# Changing a minibinder against a VCBS repeat-containing protein

The target is a VCBS repeat-containing protein from the Bacteroidota/Chlorobiota group, and the sequence shown may be one domain of it. The site combines a helical stretch, strands bearing aromatic and aliphatic side chains, and loops that carry positive charges.

Target sequence: MRVFIFLLILLPVNGLAQELPEWARQRLKAHENIFEVNNDFNPIFYVADFDGDDIPDIAIAVKNKLRDNMSGIIFYLGNETYFLAGGANGFGNAGGDFSWVDEWKIFDKEKTYQITFKENGDIEGDEEVLLNNPAISIRQTEGSGGLIYFNGEKFIWIHQGG

Starting binder, 66 residues: NAEEIRELIKKDPDARFLYDQFRQAVANVEAGDPEMQGGLTSEENFAEFMEQIQKLMKILEAQQQQ

Folding the sequences together gives this model.
Amino acid sequence: MRVFIFLLILLPVNGLAQELPEWARQRLKAHENIFEVNNDFNPIFYVADFDGDDIPDIAIAVKNKLRDNMSGIIFYLGNETYFLAGGANGFGNAGGDFSWVDEWKIFDKEKTYQITFKENGDIEGDEEVLLNNPAISIRQTEGSGGLIYFNGEKFIWIHQGG
Amino acid sequence: NAEEIRELIKKDPDARFLYDQFRQAVANVEAGDPEMQGGLTSEENFAEFMEQIQKLMKILEAQQQQ
């Protein structure tokens, strides 16, 4: 029985054994006067190919220290660009402060739905949306939610309601 | 002043981030999608950028005096 294939060197991080990839740690450190990790999110990050270019990207839960510690998600893309959802910047029906979020995860399915509305503002129903990239799902348990999704040109909000 | 801010954007990653966020917000307004940025006009987005850059400059000054 092989027992010696382990080992993880635990790096202390405020008592949490979570470690960003080194490239992402450097990207976040370059913005340390703006952001700090938001440990209210669990886990504090997800890695995926969010923009569909076959280079790993990262979504990190953060607080914006320049704007009242408002909660958001910073995306650092492997092509060296970035995008902030929330964190004092409005983002569709998700708003600018993600402090309402208590569940977040990767959504990696080829189709989903979005809420549709009549001209008078009443809910009409929903419609199918086809996805070409993994998205980040954020929501309040048994409540409102939606997806942060790169549509090939920019990140958009897909509203799914409650 | 404007020249000081331009130099800061070139050399400081935090300042460049704030500038890039401002440029993205203005691009969304010009594309007809101001609701992605809380419905602010381009002028209002510039004012928020300037407020944030001034806060950053105070942080950087404080860091240099330590």

Every structure and binding effect described here is a computed prediction, and none has been measured. Each design makes one change to the parent sequence, meaning the best binder up to that point.

## Design 1: arginine in place of Gln21

How does the binder fare with arginine at this position in helix 2?

Prediction: It is far inferior by the score, and the change is dropped. Gln21 only grazes the target's Leu84 and Asn89, and with arginine the binder cannot be placed reliably. A longer, charged side chain may be hard to accommodate there.

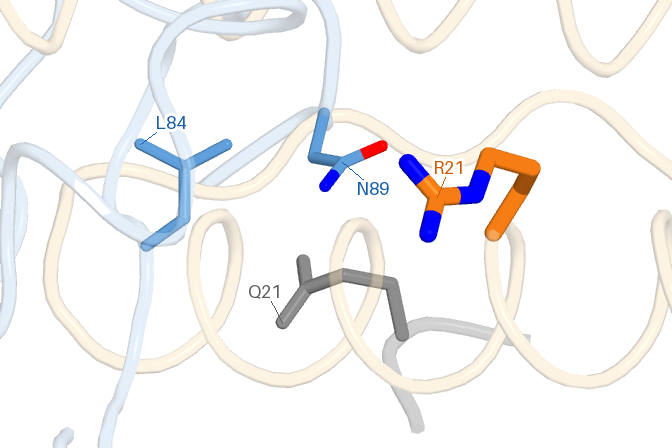
Arginine in place of Gln21, laid onto the parent's pose near target Leu84 and Asn89, with the old side chain gray, the new one orange and target residues blue. These views use one predicted model apiece and draw its polar contacts as dashes; the description keeps to bonds found in a majority of the models.

## Design 2: aspartate in place of Phe17

What follows when a small acid replaces this aromatic ring in helix 2?

Prediction: By the score, the design is far inferior, so Phe17 stays. Its ring nestles among the target's His31, Ile34, Phe35, Ile74, Tyr82 and Leu84, whereas the variant has no dependable pose. Aspartate probably fits this largely hydrophobic pocket poorly, leaving space empty and bringing a charge that is costly to bury.

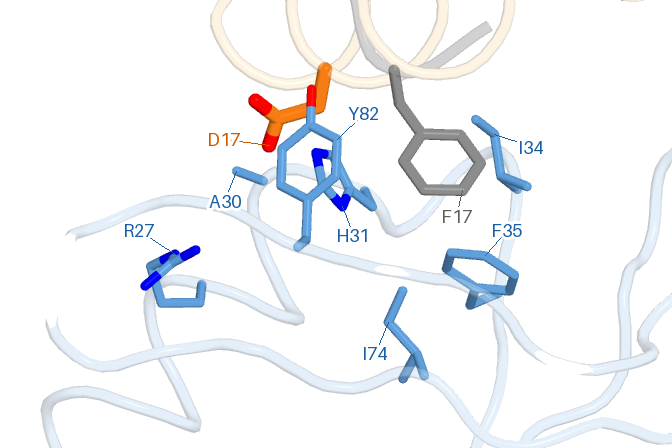
Aspartate in place of Phe17, laid onto the parent's pose, with target residues including His31, Ile34, Phe35, Ile74 and Tyr82.

## Design 3: glutamate in place of Gln54

Does a negative charge at this point in helix 3 matter?

Prediction: The design is about level with the parent sequence, which is retained. Neither glutamine nor glutamate makes a lasting contact with the target, which likely explains the indifference.

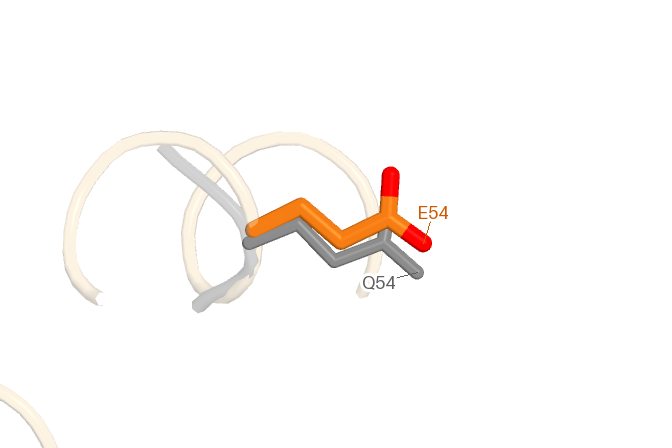
Glutamate in place of Gln54, with no target residue near enough to draw.

## Design 4: isoleucine in place of Asp14

What does a branched hydrophobic side chain do here in helix 2?

Prediction: The result is far inferior by the score and is discarded. Asp14 lies against the target's His31, Asn33 and Ile34 and hydrogen-bonds to Asn33. Isoleucine yields no trustworthy complex, perhaps because its bulk, branching close to the backbone, crowds the target's helix.

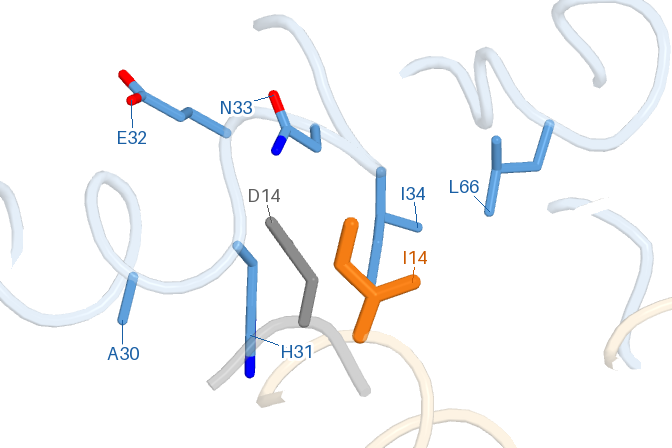
Isoleucine in place of Asp14, with target Ala30 through Ile34 and Leu66.

## Design 5: tryptophan in place of Phe17

How does a larger aromatic ring compare at this helix 2 position?

Prediction: Tryptophan is far inferior by the score, and phenylalanine remains. The packing of Phe17 in the target pocket around Ile34, Phe35 and Tyr82 gives way to an uncertain placement of the binder. The pocket seems to select for size and shape as well as aromatic character.

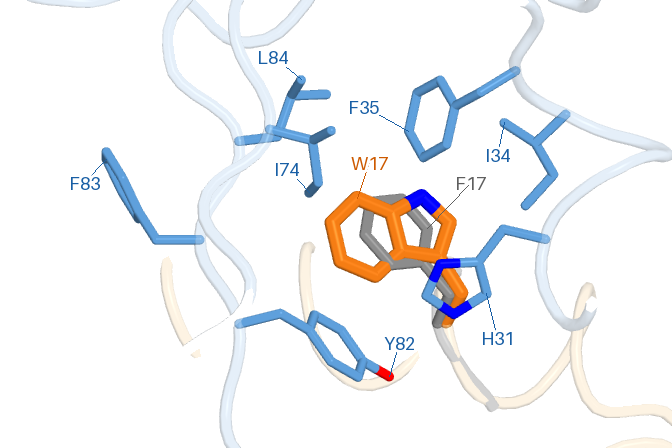
Tryptophan in place of Phe17, with target residues including His31, Ile34, Phe35, Ile74, Tyr82 and Leu84.

## Design 6: methionine in place of Leu18

What comes of exchanging one hydrophobic side chain for another in helix 2?

Prediction: The exchange leaves the design far inferior by the score, and it is not kept. Leu18 rests against the target's Ile34 and Leu66, while the methionine variant finds no convincing pose. Leucine's compact, forked shape may suit these aliphatic neighbours better than a long, flexible chain.

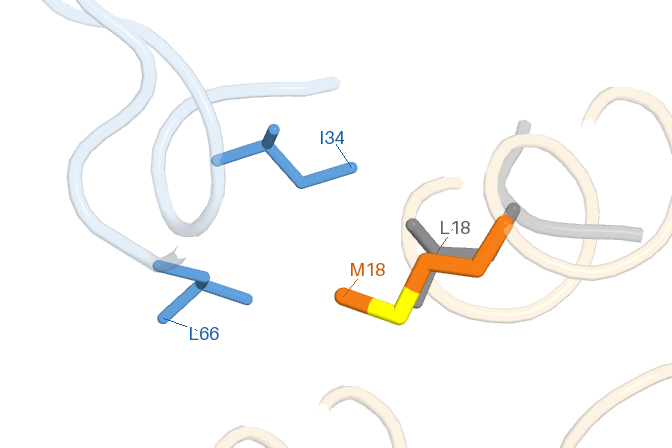
Methionine in place of Leu18, with target Ile34 and Leu66.

## Design 7: glutamine in place of Glu48

What happens when this helix 3 acid becomes a neutral amide?

Prediction: The two are comparable by the score, and the parent sequence stands. Glu48 forms a salt bridge with the target's Arg67, and glutamine hydrogen-bonds to the same residue. A neutral polar partner appears to be enough here.

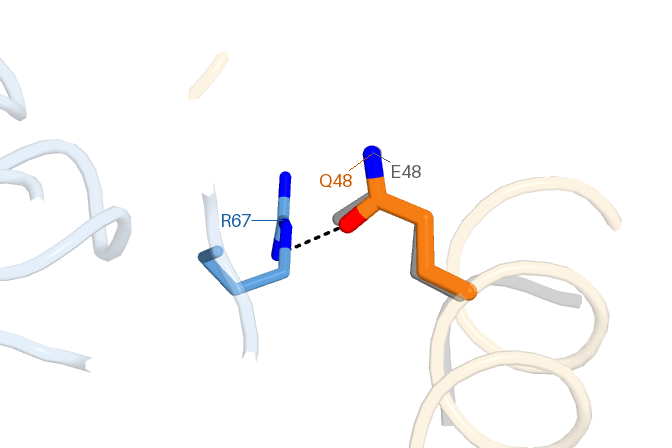
Glutamine in place of Glu48, with target Arg67.

## Design 8: tyrosine in place of Ile59

How does the binder respond to tyrosine late in helix 3?

Prediction: It is inferior by the score, so Ile59 is retained. Isoleucine just brushes the target's Asn33 and Leu66, whereas tyrosine presses on Leu66 and hydrogen-bonds to the backbone of target Lys65. Elsewhere, binder Glu48 gains packing against target Arg67, and binder Gln52 gains a hydrogen bond to target Asn64. These added contacts do not explain the decline.

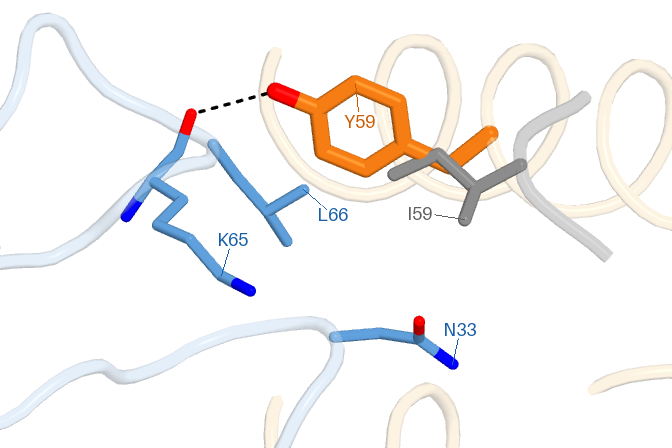
Tyrosine in place of Ile59, with target Asn33, Lys65 and Leu66.

## Design 9: asparagine in place of Gln37

What is the effect of a shorter amide in the loop between helices 2 and 3?

Prediction: This design is superior by the score and becomes the parent sequence. Gln37 has no persistent contact with the target, while asparagine lightly touches the target's Asn89 and Gly90. So faint a contact hardly accounts for the gain. Asparagine readily adopts turn conformations, so it may also suit the shape of the binder's loop.

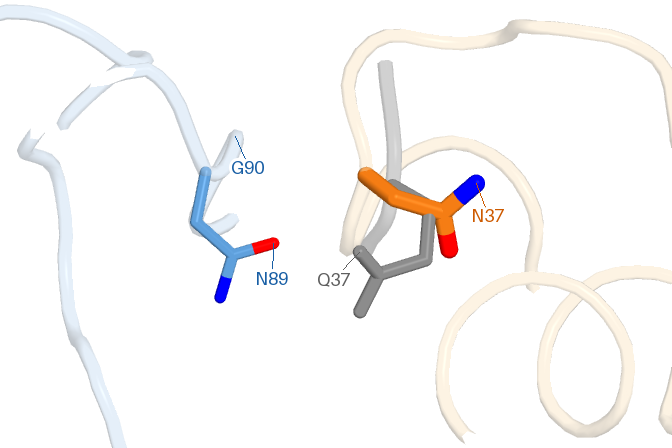
Asparagine in place of Gln37, with target Asn89 and Gly90.

## Design 10: tyrosine in place of Leu56

With Asn37 carried forward, how does an aromatic ring fare at this helix 3 position?

Prediction: Far inferior by the score, the design is set aside. Leu56 leans on the target's Asn33, and tyrosine reaches Leu66 as well. Binder Glu51 now meets target Arg67, and binder Gln52 engages target Asn64 and Leu66. On helix 2, however, the binder's Pro13, Asp14 and Asp20 lose their packing against the target's Ala30, Asn33 and Tyr82, respectively. The larger ring may tilt the binder toward helix 3 at the expense of helix 2.

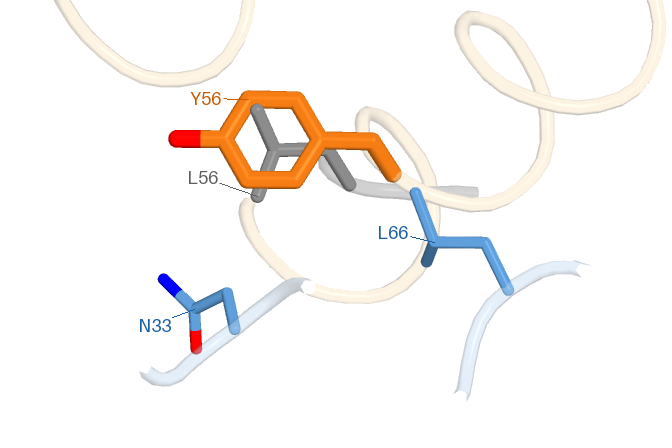
Tyrosine in place of Leu56, with target Asn33 and Leu66.

## Design 11: glutamate in place of Asp20

Does lengthening this helix 2 acid by one carbon make a difference?

Prediction: The longer acid is far inferior by the score, and Asp20 stays. Aspartate both hydrogen-bonds to the target's Tyr82 and lies against it, while glutamate keeps only the hydrogen bond. A close fit seems to matter, though the lost packing may not explain so large a drop.

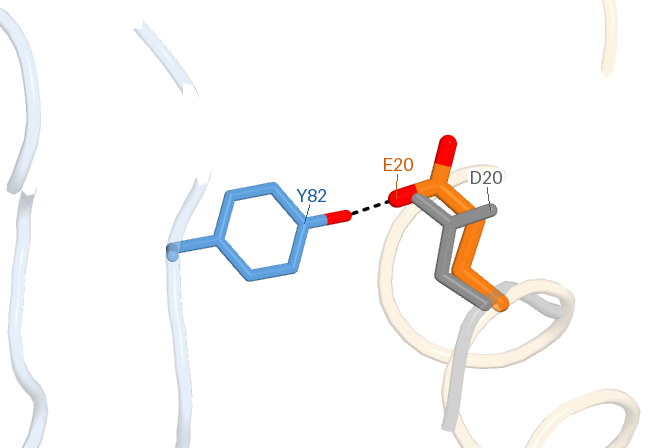
Glutamate in place of Asp20, with target Tyr82.

## Design 12: methionine in place of Glu48

What if this helix 3 position becomes nonpolar?

Prediction: By the score, methionine is inferior, and it is not adopted. It lies along the target's Arg67, but the salt bridge is gone. Since glutamine is tolerated, the likely cost is the lack of a good hydrogen-bond acceptor for the arginine.

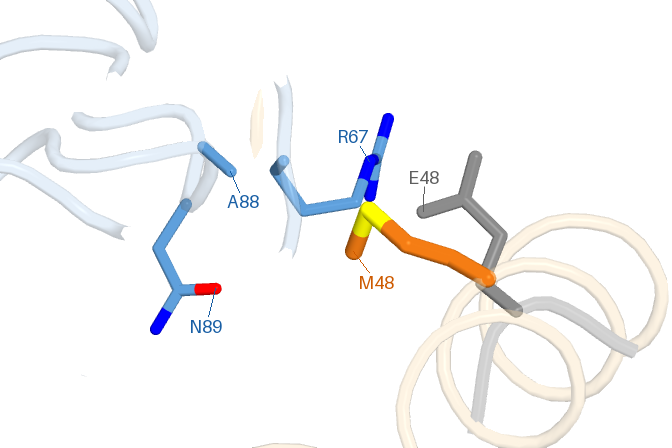
Methionine in place of Glu48, with target Arg67, Ala88 and Asn89.

## Design 13: aspartate in place of Glu48

How does a shorter acid compare at the same position?

Prediction: It roughly ties with the parent sequence, which stays as it is. Aspartate preserves the salt bridge to the target's Arg67, whose long, flexible side chain can presumably adjust to either acid.

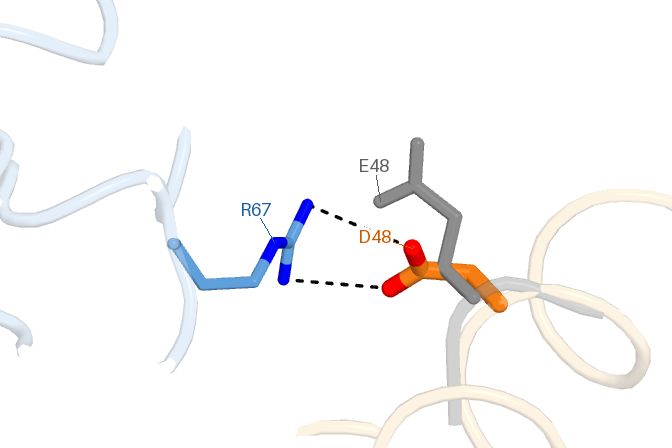
Aspartate in place of Glu48, with target Arg67.

## Design 14: tryptophan in place of Phe17

What does this helix 2 change do now that the parent sequence carries Asn37?

Prediction: Once again it is far inferior by the score and is rejected. Phenylalanine still sits among the target's His31, Ile34, Phe35, Ile74, Tyr82 and Leu84, and tryptophan again leaves the binder's placement unresolved. The repeat supports the idea of a pocket too tight for a double ring.

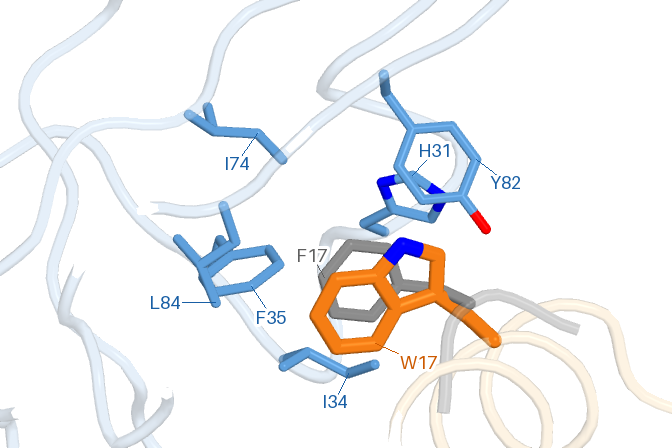
Tryptophan in place of Phe17, with target His31, Ile34, Phe35, Ile74, Tyr82 and Leu84.

## Design 15: arginine in place of Gln24

How is a positive charge received farther along helix 2?

Prediction: The design is essentially unchanged by the score, and Gln24 is kept. Both side chains rest on the target's Phe83, and arginine adds a hydrogen bond to the backbone of target Tyr82. The cost of immobilizing and partly desolvating arginine may cancel that bond's benefit.

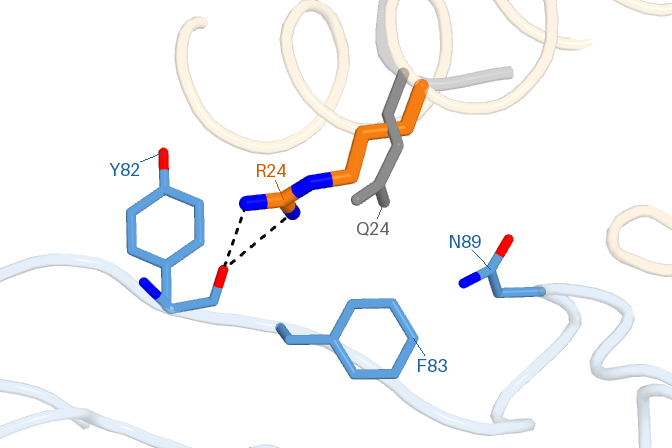
Arginine in place of Gln24, with target Tyr82, Phe83 and Asn89.

## Design 16: proline in place of Asn37

What results from making this loop position rigid?

Prediction: Proline is inferior by the score, so Asn37 remains. Asparagine's light touch on the target's Asn89 and Gly90 is exchanged for packing against target Gly92. Proline restricts the backbone and lacks an amide hydrogen, so it may impose a less suitable loop shape.

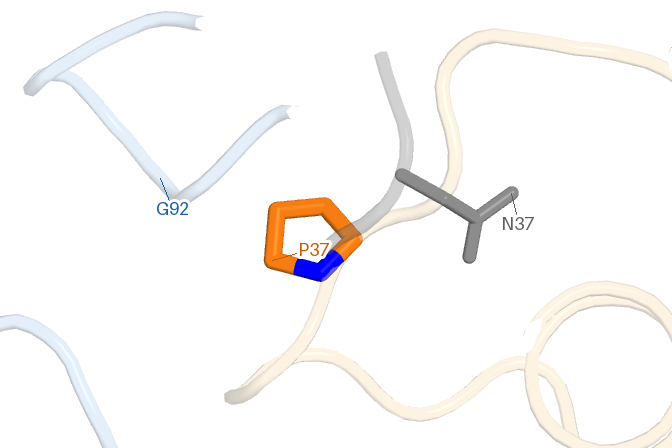
Proline in place of Asn37 near target Gly92, with the parent binder laid onto the new pose.

## Design 17: arginine in place of Met36

How does a charged side chain fare at the neighbouring loop position?

Prediction: The variant is inferior by the score and goes no further. Met36 lies against the target's Phe91, and their backbones share a hydrogen bond. Arginine loses both contacts and sits near the target's Lys154. Lost hydrophobic packing and repulsion between positive charges probably both contribute.

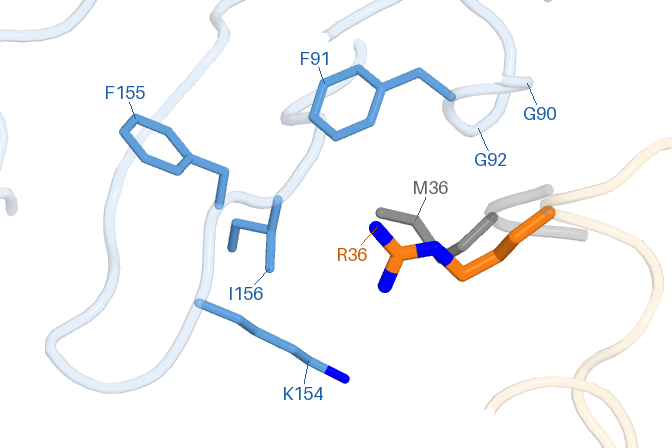
Arginine in place of Met36, with target residues including Phe91, Gly92, Lys154 and Ile156.

## Design 18: alanine in place of Asp14

What happens when this helix 2 side chain is trimmed to a methyl group?

Prediction: The trimmed design is superior by the score and becomes the parent sequence. Alanine keeps the packing against the target's Ile34 but gives up aspartate's contacts with His31 and Asn33, including the hydrogen bond. Binder Gln52 also gains contact with target Leu66. Taken with the isoleucine result, this suggests a tight spot where small size counts for more than a hydrogen bond. Alanine's preference for helices may help too.

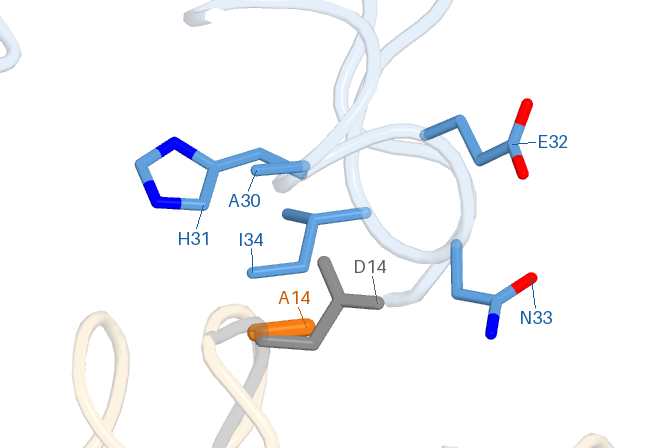
Alanine in place of Asp14, with target Ala30 through Ile34.

## Design 19: asparagine in place of Glu48

With Ala14 and Asn37 present, how does a short amide do at this helix 3 position?

Prediction: Asparagine is superior by the score and is carried forward. A hydrogen bond to the target's Arg67 replaces the salt bridge, and binder Glu51 now packs against that arginine and forms its own salt bridge with it. Binder Met36 gains a backbone hydrogen bond with target Gly92, while binder Leu18 loses contact with target Leu66. A side chain both short and neutral may let Arg67 pair with Glu51. Glutamine and aspartate, each offering only one of those traits, give no gain, though they are tested in earlier parent sequences.

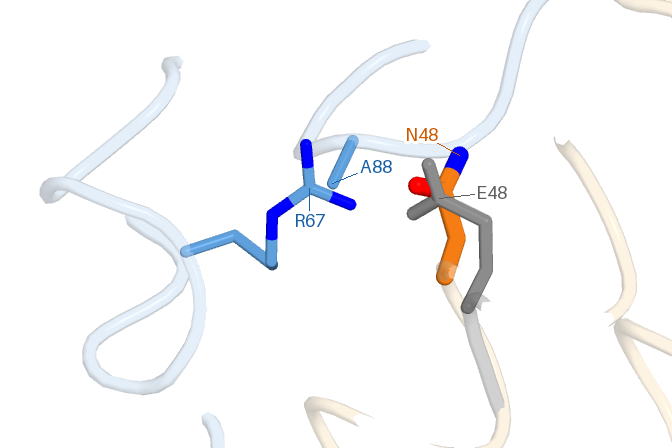
Asparagine in place of Glu48, with target Arg67 and Ala88.

## The resulting binder

The best design overall is design 19, which combines alanine in place of Asp14, asparagine in place of Gln37 and asparagine in place of Glu48. It is far superior to the starting binder by the score, and its interface is predicted with confidence.

Final sequence: NAEEIRELIKKDPAARFLYDQFRQAVANVEAGDPEMNGGLTSEENFANFMEQIQKLMKILEAQQQQ

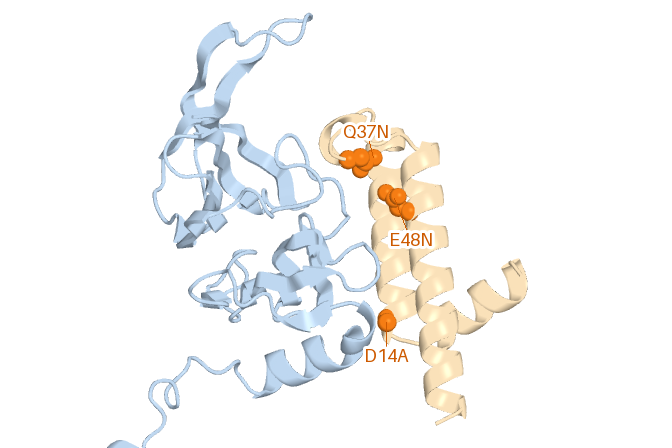
The whole final complex, with the target pale blue, the binder pale orange and the changed side chains Ala14, Asn37 and Asn48 as orange spheres.

## What this target wants from a binder

On the binder's helix 2, the predictions favor a close steric fit: Phe17 in the target's hydrophobic pocket, Leu18 and a small Ala14 against target Ile34, and the short acid Asp20 on target Tyr82. They strongly disfavor isoleucine at 14, aspartate or tryptophan at 17, methionine at 18, glutamate at 20 and arginine at 21.

In the binder's loop, they favor hydrophobic Met36 against target Phe91 and Ile156, and asparagine over glutamine or proline at 37. Target Lys154 pairs with binder Asp33 in the model, and a positive charge beside it at binder position 36 is best avoided.

On helix 3, they favor a polar partner for target Arg67 over a nonpolar one, with the binder's Asn48 and Glu51 the best arrangement seen. Tyrosine at binder position 56 or 59 is disfavored even though it adds contacts, so touching more of this target does not by itself improve predicted binding.